Target, the protein component of ribonuclease P from Chloroflexota: MEKKFRLRKSKDFLQFRSGRKTYSDQLLRILFRFNCTSFSRVGFSVGKNVGNAVTRNRIKRRLREIVVLSDLLSSFQGDLIIIAKPNSGKSSFDDIRNSLISLVKRI

Starting design, a 67-residue minibinder: SADAAYVRALFRKYGVTGYDDDFFRRFVAAYRKLKAEGKTELSDEDFNDLMQEVAEDADEFERVFLN

Here is the predicted structure of the unmutated complex.
Amino acid sequence: MEKKFRLRKSKDFLQFRSGRKTYSDQLLRILFRFNCTSFSRVGFSVGKNVGNAVTRNRIKRRLREIVVLSDLLSSFQGDLIIIAKPNSGKSSFDDIRNSLISLVKRI
Amino acid sequence: SADAAYVRALFRKYGVTGYDDDFFRRFVAAYRKLKAEGKTELSDEDFNDLMQEVAEDADEFERVFLN
């Protein structure tokens, strides 16, 4: 995924202090805010409660793969932060994908 | 300590106010591990990564960093 489509810096995440919308299920929470650019961006947050370093990296990789393979950034216009919940660490790829697609539809 | 003072300065820089002493201690400990590996200063990306790693769950992350 090209760097221009990624939220990676503190300044990118700090923008979510205002104007954000939140959607959650058992696996994920997403934060959405409108942006002023012509393209959507995505950031990832996978905390320690999801698992050890190996598990957290695997979940982050799976989320990135789902975003790319599902062309998810075409489904909305804005910035999205995807936050993994503990249950995502022991869930299948398909369950995580279905969760993310379902949450994004609520935007 | 000097490490705690540095972290406090970063928290002021980024406007981080939603933390308690336990979160602060966990963050300083995580910073010390990175410092021991040779990373004495945290970039904007490093700080963001560390905030995400230290938070126990989504509610703490949002409260501490995005509130």
């Amino acid at each position: 995924m090209e760097k221009k489509f990624r939220l990676r810096k503190s300044k990118d995440f700090l923008q979510f202090r205002s104007g954000r919308k939140t959607y959650s299920d058992q696996l994920l929470r997403i934060l959405f805010r409108f942006n002023c650019t012509s393209f959507s961006r995505v950031g990832f947050s996978v905390g320690k409660n999801v698992g050890n370093a190996v598990t957290r990296n695997r979940i982050k990789r799976r989320l990135r793969e789902i975003v790319v393979l599902s062309d998810l950034l075409s489904s909305f216009q804005g910035d999205l932060i995807i936050i993994a919940k503990p249950n995502s660490g022991k869930s299948s790829f398909d369950d995580i994908r279905n969760s993310l697609i379902s949450l994004v539809k609520r935007i | 300590s000097a490490d705690a003072a540095y972290v406090r300065a970063l928290f002021r820089k980024y406007g981080v106010t939603g933390y308690d002493d336990d979160f602060f201690r966990r963050f300083v400990a995580a910073y010390r591990k990175l410092k021991a590996e040779g990373k004495t200063e945290l970039s904007d990306e490093d700080f963001n990564d560390l905030m995400q790693e230290v938070a126990e769950d989504a509610d703490e992350f949002e409260r501490v960093f995005l509130n």

The site combined a helical stretch of the target (S10, F13, L14, F16, R17) with neighbouring strands (R29, L31, F44, S45) and basic loop residues (R8, K9, R20). The binder approached it mainly through helices 3 and 4. All structures and binding changes described here were computed, and none was measured in the laboratory. Each mutant was compared with the template, the best design up to that point. Substitutions always refer to the binder.

The first mutant carried D44P in helix 3, where the aspartate lay against target K9 and S10 and hydrogen-bonded to S10 through both side chain and backbone. The modelled interaction got weaker. Proline kept the K9 contact and the backbone bonds, but it has no polar side chain to offer S10, which probably accounted for the loss.

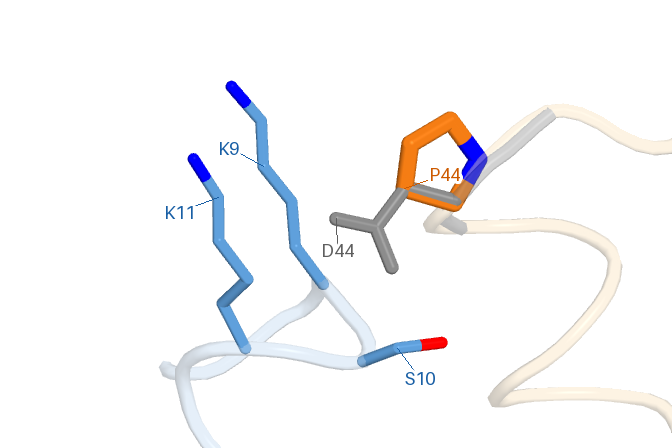
D44P beside target K9, S10 and K11, with the old side chain in gray, the new one in orange and target residues in blue. The close-ups each come from a single predicted structure, whose polar contacts are dashed; a bond that most other predictions lack is treated as absent in the text.

E45G replaced the adjacent glutamate, which rested against target R8 and formed a salt bridge with it. This substitution was expected to reduce affinity. Glycine only grazed R8 and K9. The missing charge pair was the likely cause, although glycine also tends to destabilize helices.

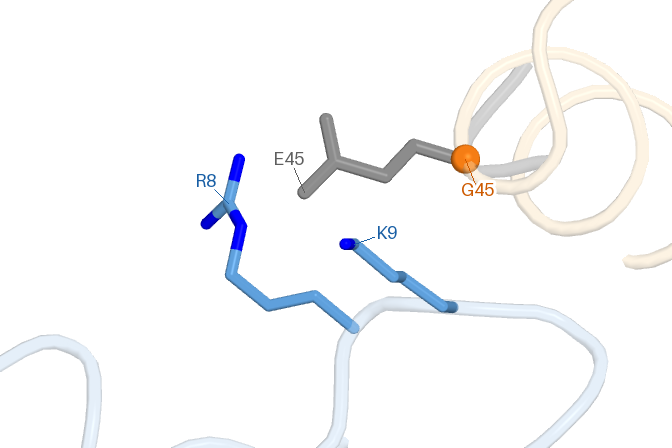
E45G with target R8 and K9.

Further along helix 3, Q52S altered a glutamine that touched target F13 and S45 and hydrogen-bonded to the backbone of F44. The modelled interaction became stronger, and Q52S entered the template. Serine lay against target S45 and hydrogen-bonded to it. Binder A58 and F61 now reached target I83 and S45, respectively, and binder N48 gained a bond to S10, while D44 lost several of its own. The shorter side chain may have let helix 4 settle closer to the target's strands.

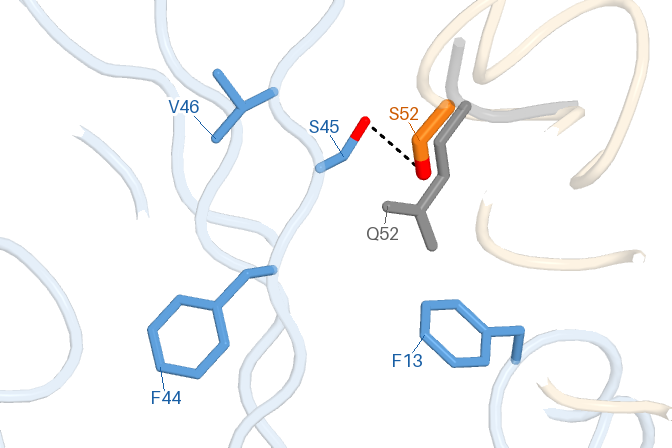
Q52S with target F13, F44, S45 and V46.

In helix 4, D59Y replaced an aspartate that formed a salt bridge with target R29. A large reduction in affinity was predicted. Tyrosine found no stable partner, and binder A58 also lost touch with R29. The bulky ring apparently could not stand in for a short polar group beside the arginine.

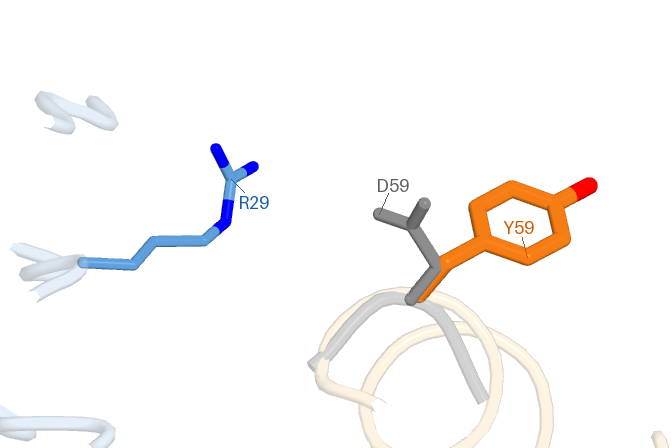
D59Y with target R29.

A55I changed an alanine in the loop between helices 3 and 4 that had no persistent contact with the target. The modelled interaction got much weaker, and the binder could no longer be placed reliably. Contacts did not explain this, though a bulky, β-branched residue may have disturbed the turn that positions the two helices.

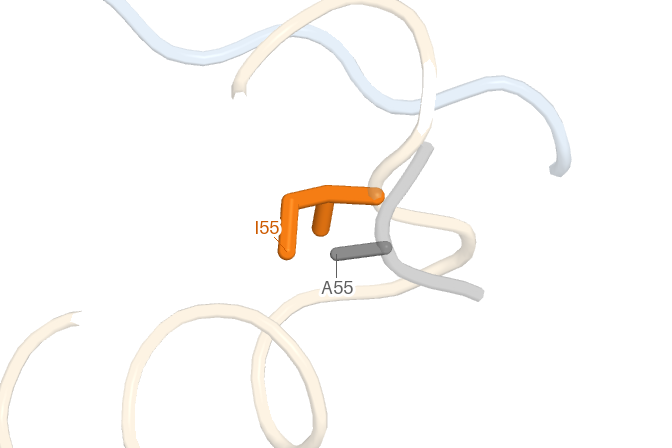
A55I, with no target residue near enough to be drawn.

Near the C-terminus, L66V affected a leucine that nestled against target F13 and F16, with its backbone hydrogen-bonded to R20. It was expected to reduce affinity sharply. No dependable binding mode emerged. Valine is also hydrophobic, but it is shorter and branches closer to the backbone, so it may have failed to reach the aromatic rings.

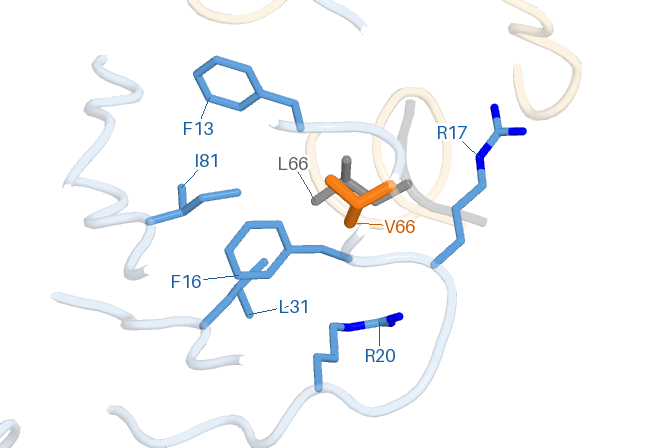
L66V with target F13, F16, R17, R20, L31 and I81.

Y14D, in helix 1, exchanged a tyrosine that touched target S10 and L14 and made a backbone hydrogen bond to R17. Predicted affinity was essentially unchanged, and the template kept its tyrosine. Aspartate preserved the L14 and R17 contacts and hydrogen-bonded to S10, while binder D44 and N48 each gave up an interaction with that serine. The ring seemed dispensable, or its loss was offset by the new bond.

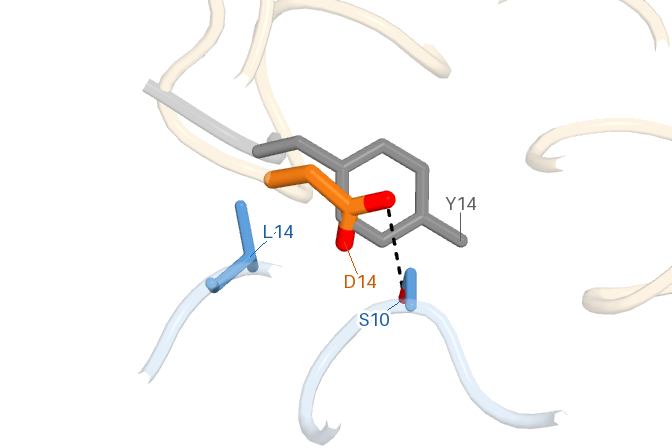
Y14D with target S10 and L14.

S52H replaced the template's serine, which touched and hydrogen-bonded to target S45. The result was a weaker modelled interaction. Histidine kept both contacts and added one with target F13, and binder D44 and N48 rearranged around K9 and S10. However, binder F61 lost its contact with S45, suggesting that the larger residue held helix 4 away from the strand.

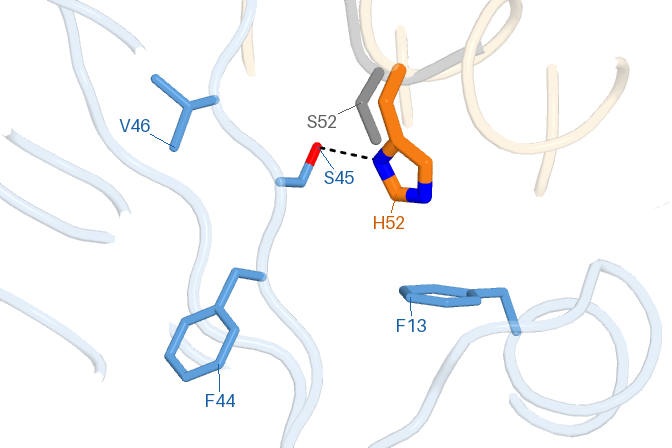
S52H with target F13, F44, S45 and V46.

L66Q put glutamine in place of the leucine lying against target F13 and F16. The modelled interaction weakened greatly, leaving the binder's position uncertain. Glutamine is long enough to span the gap, but its polar amide was probably a poor match for this hydrophobic patch.

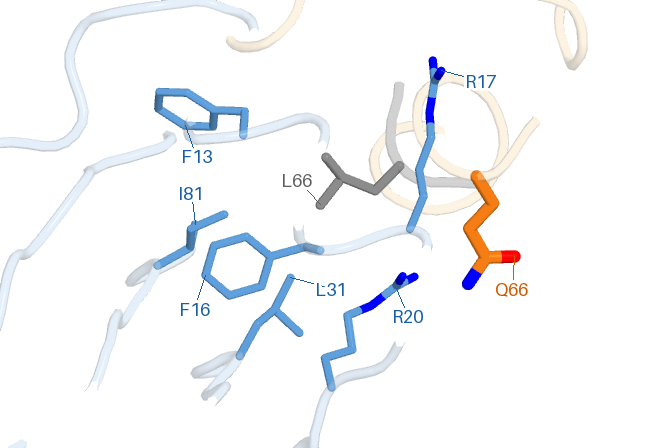
L66Q, overlaid on the template's pose, with target F13, F16, R17, R20, L31 and I81.

In helix 3, N48V replaced an asparagine that touched target F13 and hydrogen-bonded to S10 and the backbone of R8. This substitution was expected to enhance affinity and was carried forward alongside Q52S. Valine made nonpolar contacts with target K9, S10 and F13. Binder D44 regained a bond to S10, and binder A55 and E56 formed backbone-to-backbone hydrogen bonds with target K48 and N49, respectively. A compact hydrophobic group beside F13, together with closer pairing of the loop, appeared to outweigh the lost amide bonds.

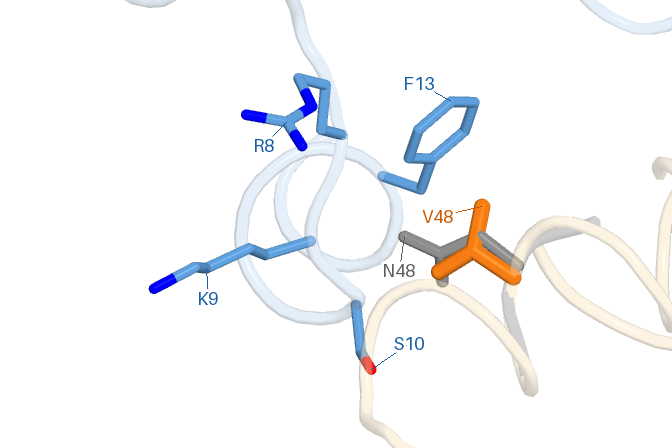
N48V with target R8, K9, S10 and F13.

A58P changed an alanine near the start of helix 4 that contacted target R29 and I83. The modelled interaction got stronger, so the template now held Q52S, N48V and A58P. Proline retained both contacts and extended to target K85. Binder E56 came to rest against N49 while losing one hydrogen bond to it, and V48 left K9. Proline is well tolerated in the first turn of a helix, and here it may have stiffened the backbone while covering more of the target.

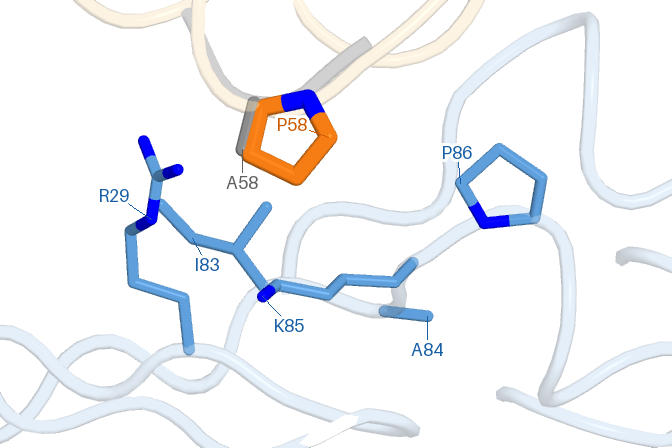
A58P with target R29, I83, A84, K85 and P86.

L66Y introduced tyrosine where leucine still contacted target F13 and F16. Affinity was predicted to fall steeply, and no reliable complex was obtained. Although aromatic residues often pair well, this rigid, hydroxyl-bearing ring was probably too large or wrongly shaped for the space.

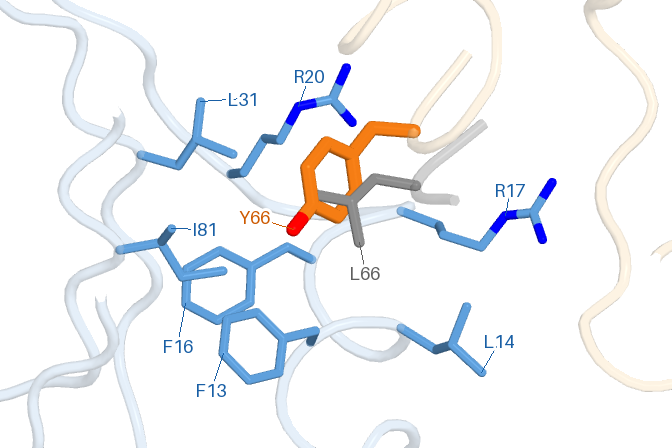
L66Y with target F13, L14, F16, R17, R20, L31 and I81.

S52Y replaced the serine that sat against target S45. The modelled interaction became far weaker, with no trustworthy placement of the binder. Since serine had outperformed both glutamine and histidine, crowding against the target's strand was the simplest explanation.

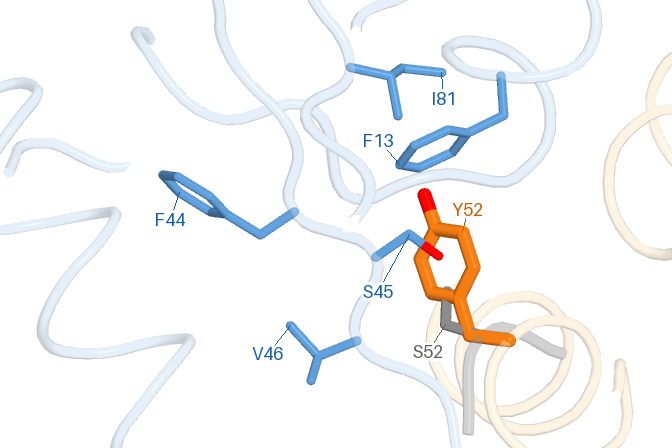
S52Y with target F13, F44, S45, V46 and I81.

L66M exchanged the leucine beside target F13 and F16 for methionine. It was expected to reduce affinity, though less severely than the other substitutions at this position. Methionine kept the leucine's contacts and also reached target L31. Elsewhere, gains such as a hydrogen bond from binder N67 to R20 came with the loss of binder Y14's bond to R17 and E56's packing against N49. A flexible hydrophobic chain could evidently occupy the patch, but perhaps fitted it less snugly.

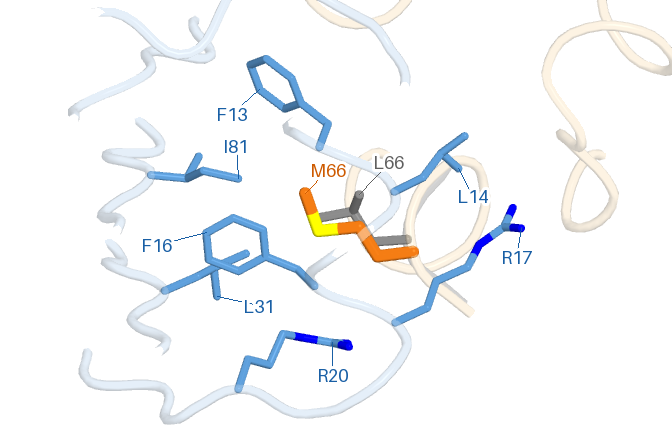
L66M with target F13, L14, F16, R17, R20, L31 and I81.

D59N substituted an amide for the carboxylate paired with target R29. The modelled interaction stayed about the same, and aspartate was retained. Asparagine hydrogen-bonded to R29 in place of the salt bridge. Set against D59Y, this suggested that a small polar partner mattered more than the charge itself.

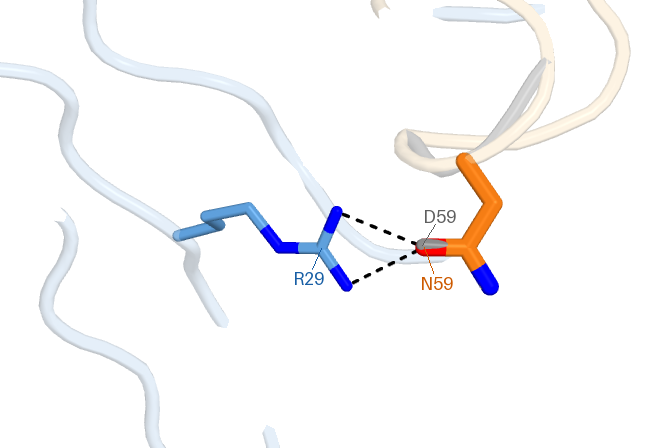
D59N with target R29.

E56L changed a loop glutamate that touched target N49 and shared a backbone-to-backbone hydrogen bond with it. No appreciable change in affinity was expected, and the substitution was not adopted. Leucine preserved both interactions and also touched target K48, while binder V48 regained K9. The position probably contributed mainly through its backbone.

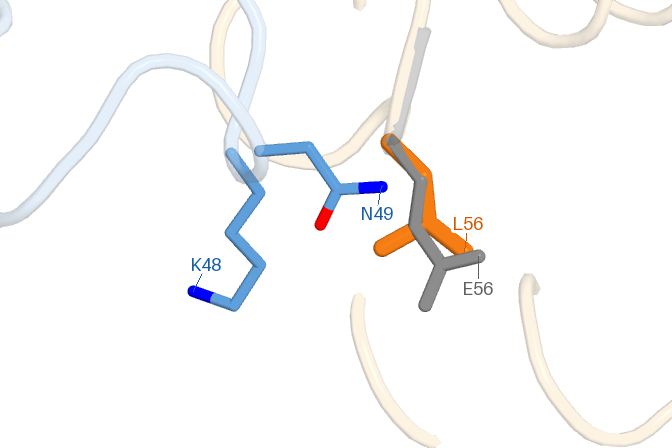
E56L with target K48 and N49.

The best design overall combined N48V, Q52S and A58P. Its modelled interaction was much stronger than that of the starting design, and its interface was predicted with confidence.

Final design: SADAAYVRALFRKYGVTGYDDDFFRRFVAAYRKLKAEGKTELSDEDFVDLMSEVAEDPDEFERVFLN

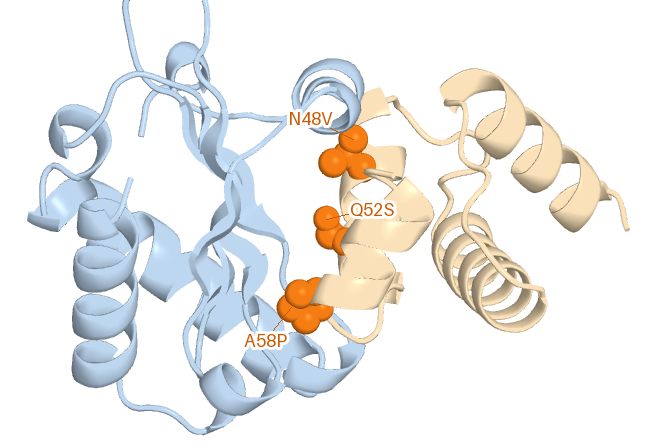
The final complex, with the target in pale blue, the binder in pale orange and side chains that differ from the start as orange spheres.

Taken together, the predictions favored a closely fitted hydrophobic contact around target F13. Binder V48, F61, F65 and L66 all touched this residue, although F61 and F65 were never varied. Leucine was preferred at binder position 66, where shorter, polar and aromatic replacements were heavily penalized and even methionine fell short. Compact residues were favored elsewhere: valine at 48, serine at 52 against target S45, and proline at 58 against target R29, I83 and K85.

Around this centre, the predictions favored polar partners for the target's polar and basic residues: binder D44 for S10, E45 for R8, and aspartate or asparagine at 59 for R29. Binder E62 bridged target R20 and R29 but was untested. The binder's loop paired with target K48 and N49 through its backbone, and positions 14 and 56 each tolerated a very different side chain. The changes to avoid were added bulk at 52, 55 and 59, proline at 44 and glycine at 45.